The target was a LuxR-family two-component transcriptional regulator from Sphingomonadaceae: MSAAPLAFRQTPALAIVVDDHPMCRQATAMALGVAAPQLTVVEAASLAEASEHAADATLMTLDLALPDNKSVLGVPALLERFPHLRMLVISGALNPDIEQQVAATGAHGYLSKATPISVMVDAIRAVIAGEAWFSFPLADATMPADSDFARLSSLTGAQSRVLNAMESGRLNKQIAFDLGLSEITVKAHVKAILKKLAVPNRTQAILMLQRAQS

The starting design was a 93-residue minibinder: SPERAYMKSRLKFYQKTLPGIRKLLARNRKLLAKLEAEEEADAASDDESEDMKDRKAKLSGKLRFVRQFVKVYAVAAAVLERLIARYEAALAQ

The two are predicted to dock like this:
Amino acid sequence: MSAAPLAFRQTPALAIVVDDHPMCRQATAMALGVAAPQLTVVEAASLAEASEHAADATLMTLDLALPDNKSVLGVPALLERFPHLRMLVISGALNPDIEQQVAATGAHGYLSKATPISVMVDAIRAVIAGEAWFSFPLADATMPADSDFARLSSLTGAQSRVLNAMESGRLNKQIAFDLGLSEITVKAHVKAILKKLAVPNRTQAILMLQRAQS
Amino acid sequence: SPERAYMKSRLKFYQKTLPGIRKLLARNRKLLAKLEAEEEADAASDDESEDMKDRKAKLSGKLRFVRQFVKVYAVAAAVLERLIARYEAALAQ
Repeated sequence: MSAAPLAFRQTPALAIVVDDHPMCRQATAMALGVAAPQLTVVEAASLAEASEHAADATLMTLDLALPDNKSVLGVPALLERFPHLRMLVISGALNPDIEQQVAATGAHGYLSKATPISVMVDAIRAVIAGEAWFSFPLADATMPADSDFARLSSLTGAQSRVLNAMESGRLNKQIAFDLGLSEITVKAHVKAILKKLAVPNRTQAILMLQRAQS
Repeated sequence: SPERAYMKSRLKFYQKTLPGIRKLLARNRKLLAKLEAEEEADAASDDESEDMKDRKAKLSGKLRFVRQFVKVYAVAAAVLERLIARYEAALAQ
């Protein structure tokens, strides 16, 4: 079904905060209340729930790690359905690969959950005014040097086999058995993987791979 | 009007963004074709050594990310092309 031509919106009344973590939703809702007191804040824990209100919304803040959306592709899906919607994407930590993808989807801005409230207020005000909020201009096609792809590419083949097994939920003993390695060797590989991927723990290494599956 | 000014600003942003996305998409399509050819060649090989297993695992990881990049940039380009057309039509009135 092709999208209808855009028309001037009447009076949009809502701002939607989409995050399945109540404390993060609350912090974002506070920033919205300061930045745009004229908008009624609606909270949602999923993309499906948020979509129920999107037609009446001026702005949506969208967490990328939702039960029904693990990728940036939720943004273009929403913009196709709701072309007047302003989209401000929030992720757990700043990631240049994610930010570039978010900007490419047509979203208005990108923040981390660690962003101070005062900066979040400024970002919301800019996005409402139609301005973009990104660390770098997307027109520059230069990829950041420390991209997740570059880090993944730095793993050896043996390290890659261990990482794949980690993602399957295997414990170090199981990985050692499955790959014909000692548990000491597996632990050494895991340590090297975390260092090369620049992640603090096993969970974050697995999440890095899972962003590529959505 | 404020709405029309917003629409003009948004159109300008999309028009500036789309060429960069097309360039990224083209670059990643080339890389994907190269990596898929390597995957096909590795799959046809009789080599069952640990070195070949290591090679296949590393290639699999790369393919996973490049496939995702191509998917994201292709969808984004298509949606932005349609949004540009819609904004242009609305502003021509």

The binder's two helices covered a broad site. Helix 1 ran past target F8 and the loop from G106 to H108. Helix 2 reached from target R161 and E167, across F149, to P76, E80 and P83. All structures and binding outcomes described here were computed rather than measured.

## Variant 1: position 61

Relative to the starting design, G to I at position 61 was predicted to strengthen the association. The glycine, in helix 2, had only grazed target L152, whereas isoleucine nestled against L152, S160, N164 and L209. It probably filled a vacant space, and replacing glycine may also have steadied the helix. This variant became the baseline.

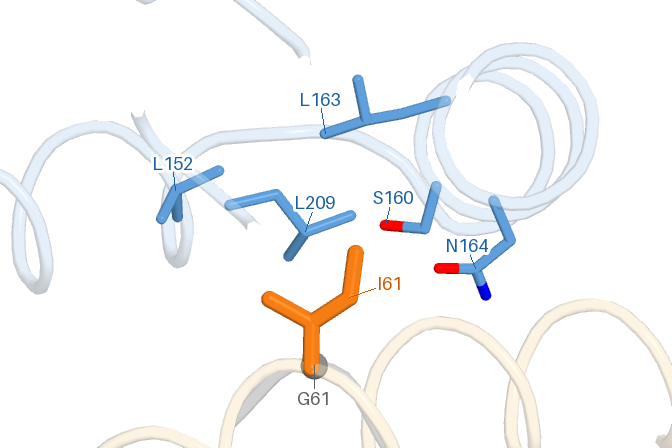
G to I at position 61, with the old residue in gray, the new one in orange and target L152, S160, N164 and L209 in blue. Dashes in these pictures mark polar contacts in a single prediction; the discussion ignores those that don't recur across predictions.

## Variant 2: position 16

Per the model, K to L at position 16 probably left recognition intact. This helix 1 lysine only brushed target A139, and leucine found no steady partner, so little was at stake. The baseline kept lysine.

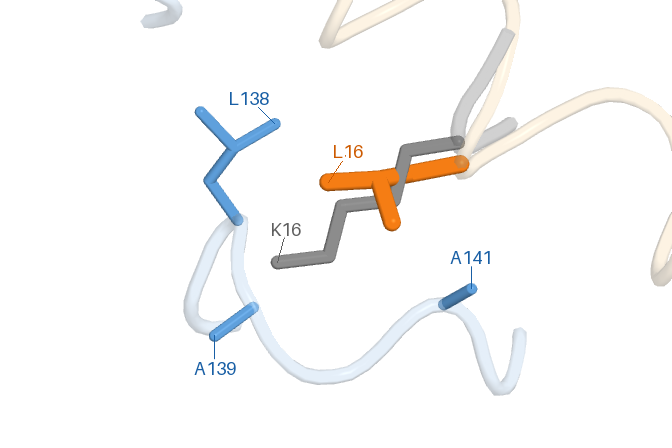
K to L at position 16, with target L138, A139 and A141.

## Variant 3: position 62

Changing K to L at position 62 kept predicted affinity near baseline. Both side chains lay against target F149 and S153, suggesting that this helix 2 contact used the lysine's hydrocarbon stem more than its charge. Lysine stayed.

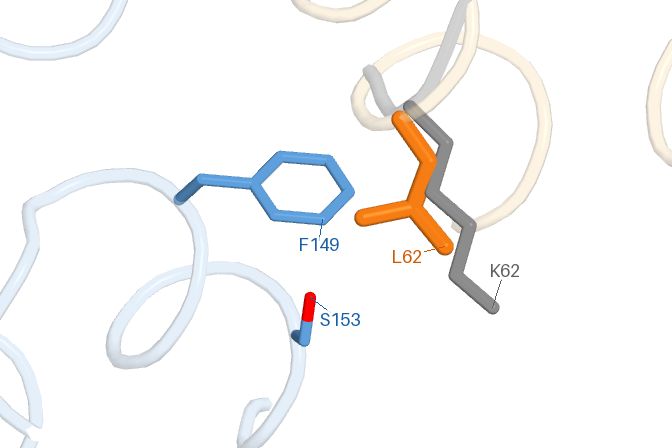
K to L at position 62, with target F149 and S153.

## Variant 4: position 53

With K to E at position 53, binding was expected to be essentially untouched. The helix 2 lysine had rested against target R161 despite their like charges. Glutamate removed that repulsion but scarcely reached the arginine and formed no salt bridge. It was not adopted.

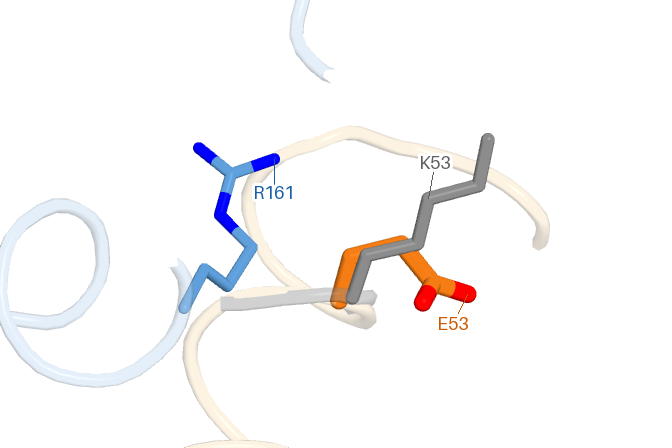
K to E at position 53, with target R161.

## Variant 5: position 58

Introduced into helix 2, K to E at position 58 roughly conserved the computed affinity. Lysine had hydrogen-bonded to the backbone of target L155; glutamate instead met T156 and G157 and bonded to the G157 backbone. The trade appeared even, and the baseline stood.

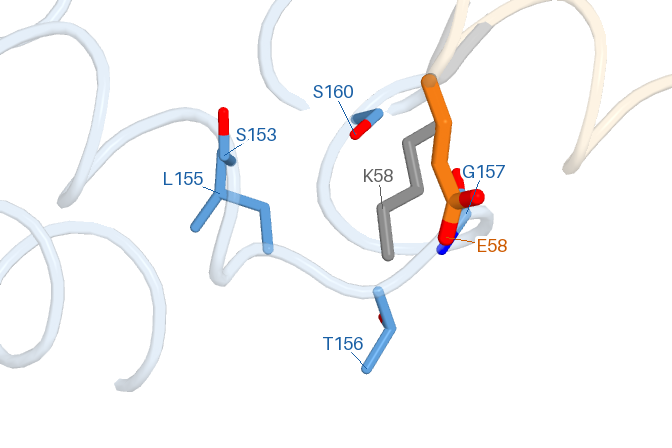
K to E at position 58, with target L155, T156 and G157.

## Variant 6: position 6

Relative to the baseline, Y to V at position 6 strengthened the modelled association. The tyrosine, early in helix 1, had touched target R86 and G130 and hydrogen-bonded to H108, while valine made no lasting contact. Nearby, binder S9 gained a hydrogen bond to target R86, and binder R10 moved from target H108 to H84. Removing the ring may have let the helix settle better, although the contacts alone did not explain the gain. Valine was carried forward.

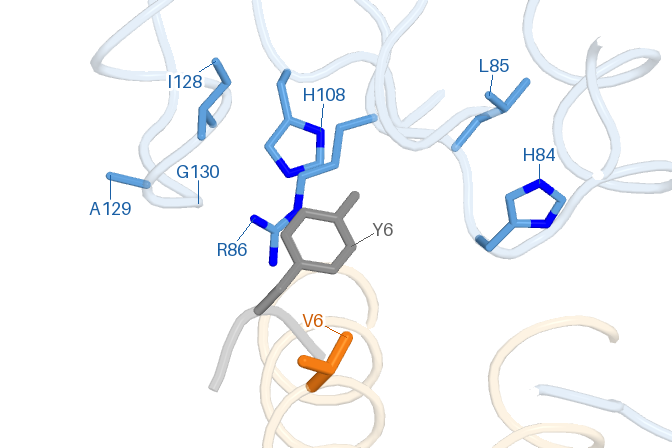
Y to V at position 6, with target H84, R86, H108 and G130.

## Variant 7: position 79

In the prediction, V to R at position 79 severely impaired recognition. The helix 2 valine had sat against target P76 and E80. Arginine still touched P76, reached A77 and even formed a salt bridge with E80, but contacts elsewhere were lost, including binder L24 with target L138. Fitting a long, charged side chain here may have cost more than the salt bridge returned. Valine remained.

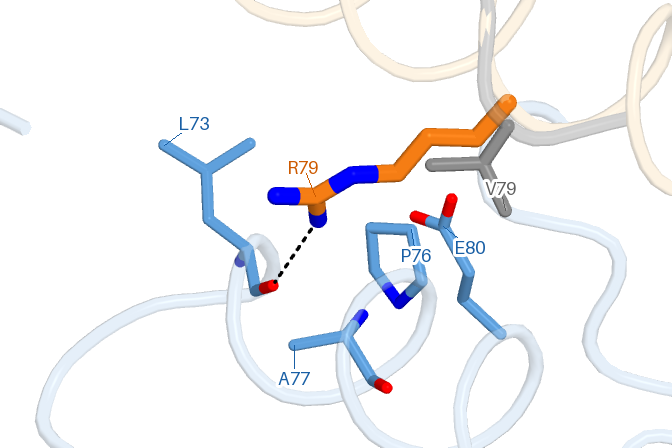
V to R at position 79, with target P76, A77 and E80.

## Variant 8: position 24

Substituting L to F at position 24 held predicted affinity at about baseline. Leucine, in helix 1, had contacted target Q100, L138 and A141. The ring kept A141 and exchanged the others for M143, apparently an equivalent patch of surface. It was not kept.

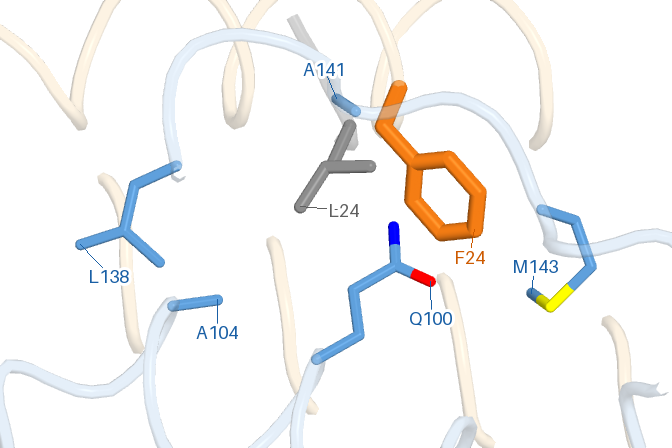
L to F at position 24, with target Q100, L138, A141 and M143.

## Variant 9: position 82

With R to Y at position 82, binding was expected to be compromised. The helix 2 arginine had formed a salt bridge with target E80. Tyrosine still leaned on that glutamate but offered no countercharge, which was the likely cause of the decline. The baseline retained arginine.

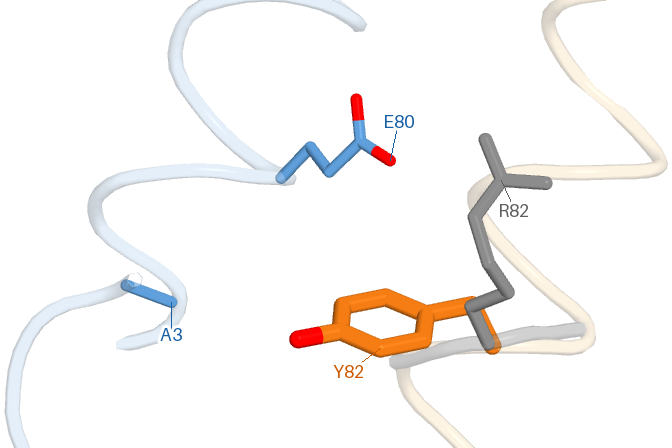
R to Y at position 82, with target A3 and E80.

## Variant 10: position 13

Placed in helix 1, F to R at position 13 gave a lower computed affinity. Phenylalanine had covered target G106, A107 and H108. Arginine hydrogen-bonded to the backbone of G106 and A107 and to H108, yet these bonds probably did not repay the loss of nonpolar cover and the cost of stripping water from a charge. The substitution was dropped.

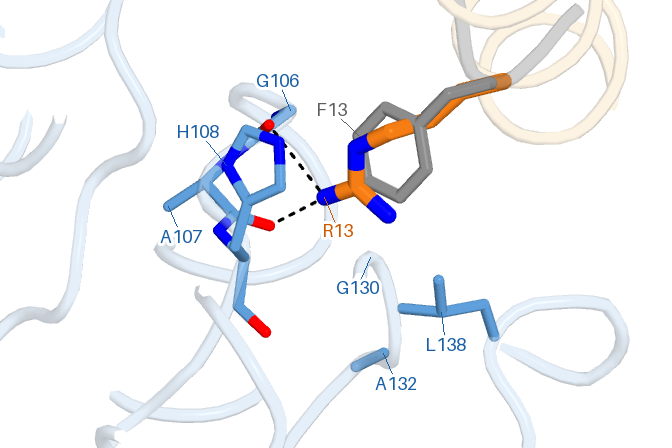
F to R at position 13, with target G106, A107 and H108.

## Variant 11: position 13

Per the model, F to M at position 13 probably preserved recognition. Methionine gave up the ring's contacts with target G106 and A107 but held H108 and reached L138. Alongside the arginine result, this suggested that nonpolar character mattered more here than aromaticity. Phenylalanine stayed.

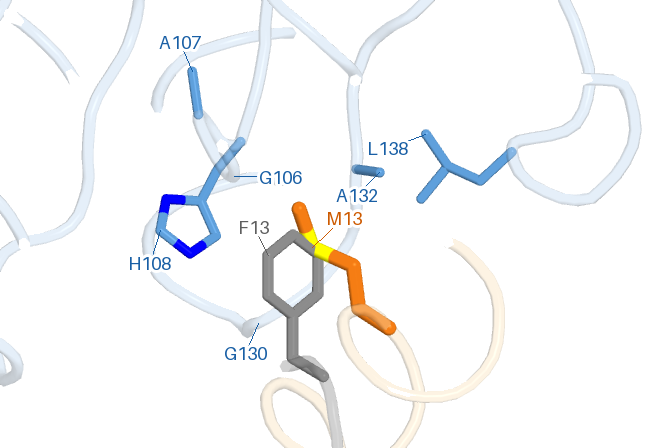
F to M at position 13, with target G106, A107, H108 and L138.

## Variant 12: positions 64 and 87

Together, R to A at position 64 and Y to S at position 87 sharply lowered predicted affinity. Arginine had made a salt bridge with target E167, bonded to the L209 backbone and touched Q213; alanine merely skimmed A212. Farther along helix 2, tyrosine had rested on target L6 and P83 and bonded to the P83 backbone, none of which serine maintained. Two apparent anchors went at once, so the loss could not be apportioned. Neither substitution was kept.

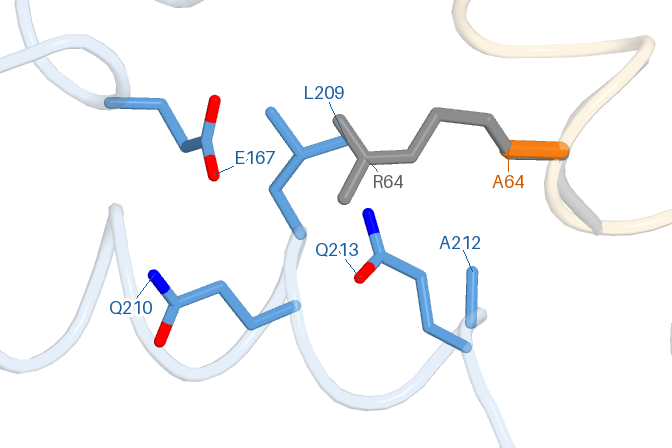
R to A at position 64, with target E167, L209, A212 and Q213.

## Variant 13: positions 14 and 21

With Y to F at position 14 and I to T at position 21, binding was expected to be greatly improved. Both lay in helix 1. At position 14, either ring made only glancing contact around target P83 and G106. Threonine kept the isoleucine's contact with target A104 and added a hydrogen bond to its backbone, while binder R10 shifted its backbone bonding from target H84 to P83 and L85. A small hydroxyl satisfying the target backbone was a plausible explanation, but neither substitution was tested alone. Both entered the baseline.

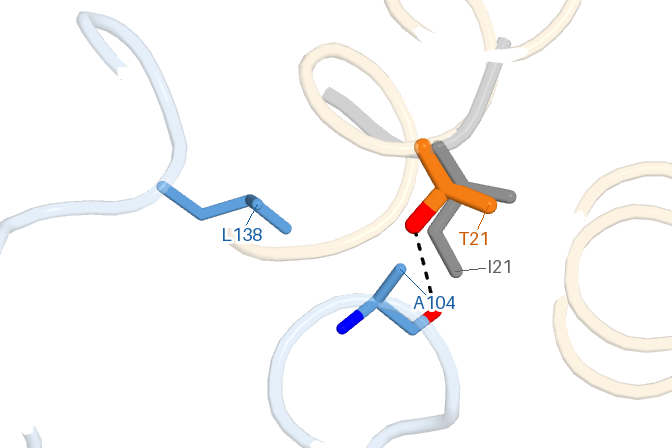
I to T at position 21, with target A104 and L138.

## Variant 14: positions 21 and 24

Introduced together, T to V at position 21 and L to V at position 24 reduced the computed affinity. V21, shaped like threonine but without its hydroxyl, still touched target A104 and lost the hydrogen bond. The shorter V24 let go of target Q100 and L138 and only brushed A141 and T142. Either loss could have been responsible, and the baseline was unchanged.

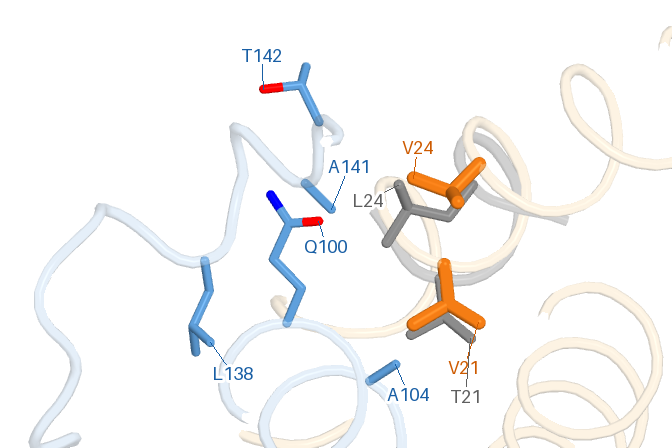
T to V at position 21 and L to V at position 24, with target Q100, A104, L138 and A141.

## Variant 15: position 24

Relative to the baseline, L to H at position 24 did not appreciably alter the predicted association. Histidine left target Q100 and L138 to lie against A141 and hydrogen-bond to the D140 backbone. Like phenylalanine earlier, it seemed large enough to find replacement partners. Leucine was retained.

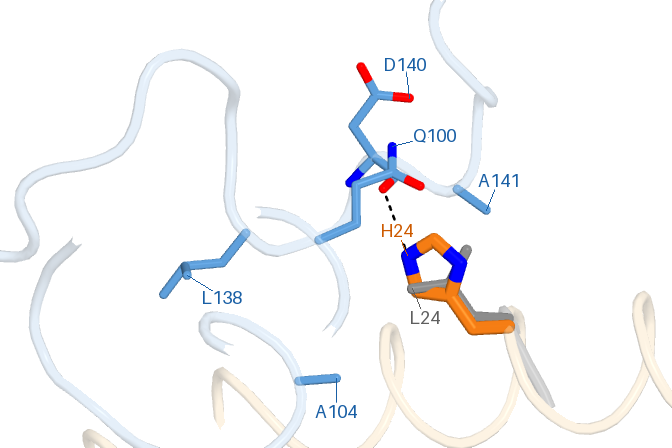
L to H at position 24, with target Q100, L138, D140 and A141.

## Variant 16: positions 7 and 10

According to the model, M to W at position 7 with R to M at position 10 probably left recognition intact. In this stretch of helix 1, tryptophan firmed up a marginal contact with target L6. M10 lost the arginine's bonds to the backbone of target P83 and L85, but removed a like charge near R86 and settled against H84, R86 and H108. Gains and losses may have cancelled, and neither substitution was adopted.

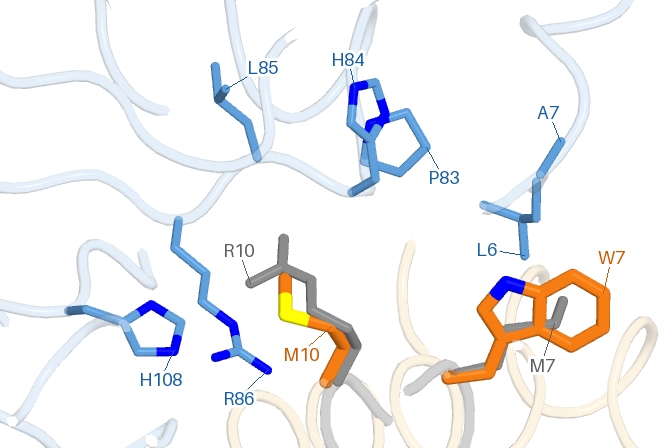
M to W at position 7 and R to M at position 10, with target L6, P83, H84, L85, R86 and H108.

## Variant 17: position 79

Changing V to M at position 79 kept modelled affinity near baseline. Methionine preserved the valine's contacts with target P76 and E80 and added L79. Since a longer side chain fitted, the earlier arginine had more likely suffered from its charged head than from length alone. Valine stayed.

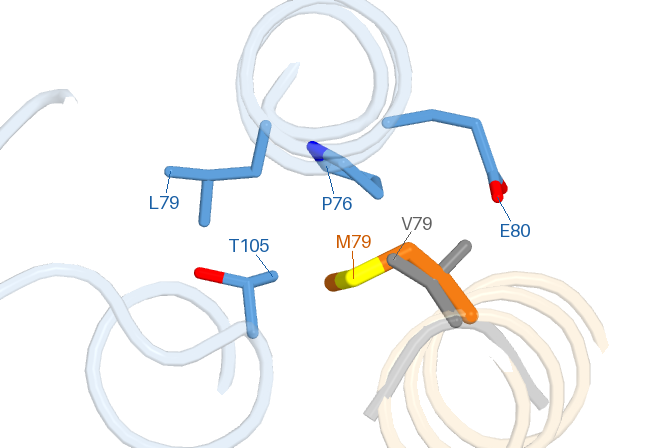
V to M at position 79, with target P76, L79 and E80.

## Variant 18: positions 3 and 58

With E to L at position 3 and K to Q at position 58, binding was expected to be much the same. At the start of helix 1, leucine met target F8 as glutamate had. In helix 2, glutamine kept the lysine's bond to the backbone of target L155 and also touched T156 and G157. Both apparently stood in for the residues they replaced, and neither was carried forward.

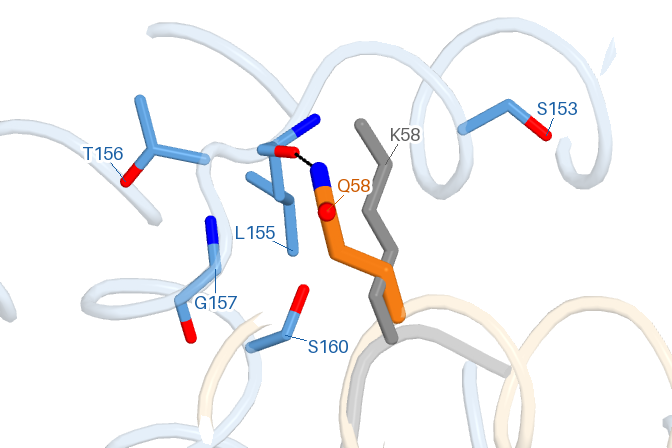
K to Q at position 58, with target L155, T156 and G157.

## The best design and what the target favored

The best design was variant 13, predicted to bind far better than the start. It combined Y to V at position 6, Y to F at position 14, I to T at position 21 and G to I at position 61.

Its sequence was: SPERAVMKSRLKFFQKTLPGTRKLLARNRKLLAKLEAEEEADAASDDESEDMKDRKAKLSIKLRFVRQFVKVYAVAAAVLERLIARYEAALAQ

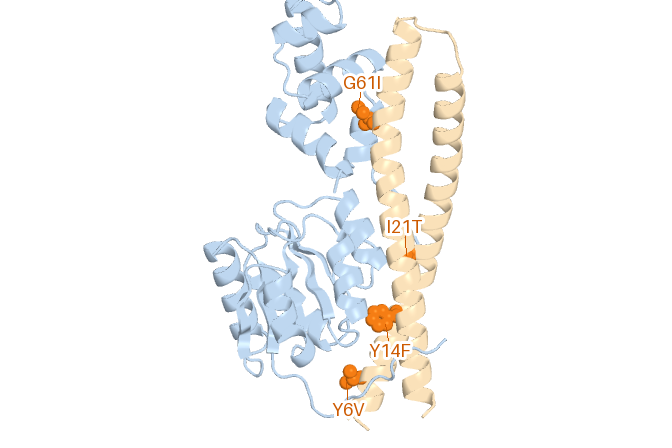
The final complex, with the target in pale blue, the binder in pale orange and the side chains that differ from the start as orange spheres.

On binder helix 2, the predictions favored a substantial hydrophobic side chain at position 61 against target L152 and L209, a nonpolar one at 79 over target P76, and arginine at 82 opposite target E80. They also favored keeping binder R64, paired with target E167, and binder Y87, against target L6 and P83, although these were only tested together. Binder F65 and F69 around target F149 looked central but were never varied.

On helix 1, the predictions favored valine over tyrosine at position 6 and a large nonpolar residue at 13 beside target H108. They favored binder F14 together with T21, which bonded to the backbone of target A104, and accepted leucine, phenylalanine or histidine at 24. Binder positions 3, 7, 10, 16, 53, 58 and 62 tolerated the substitutions tried without gaining from them.

The predictions argued against arginine at binder positions 13 and 79, even though it made new polar contacts, and against giving up the salt bridge at 82, truncating 64 and 87 together, or putting valine at both 21 and 24.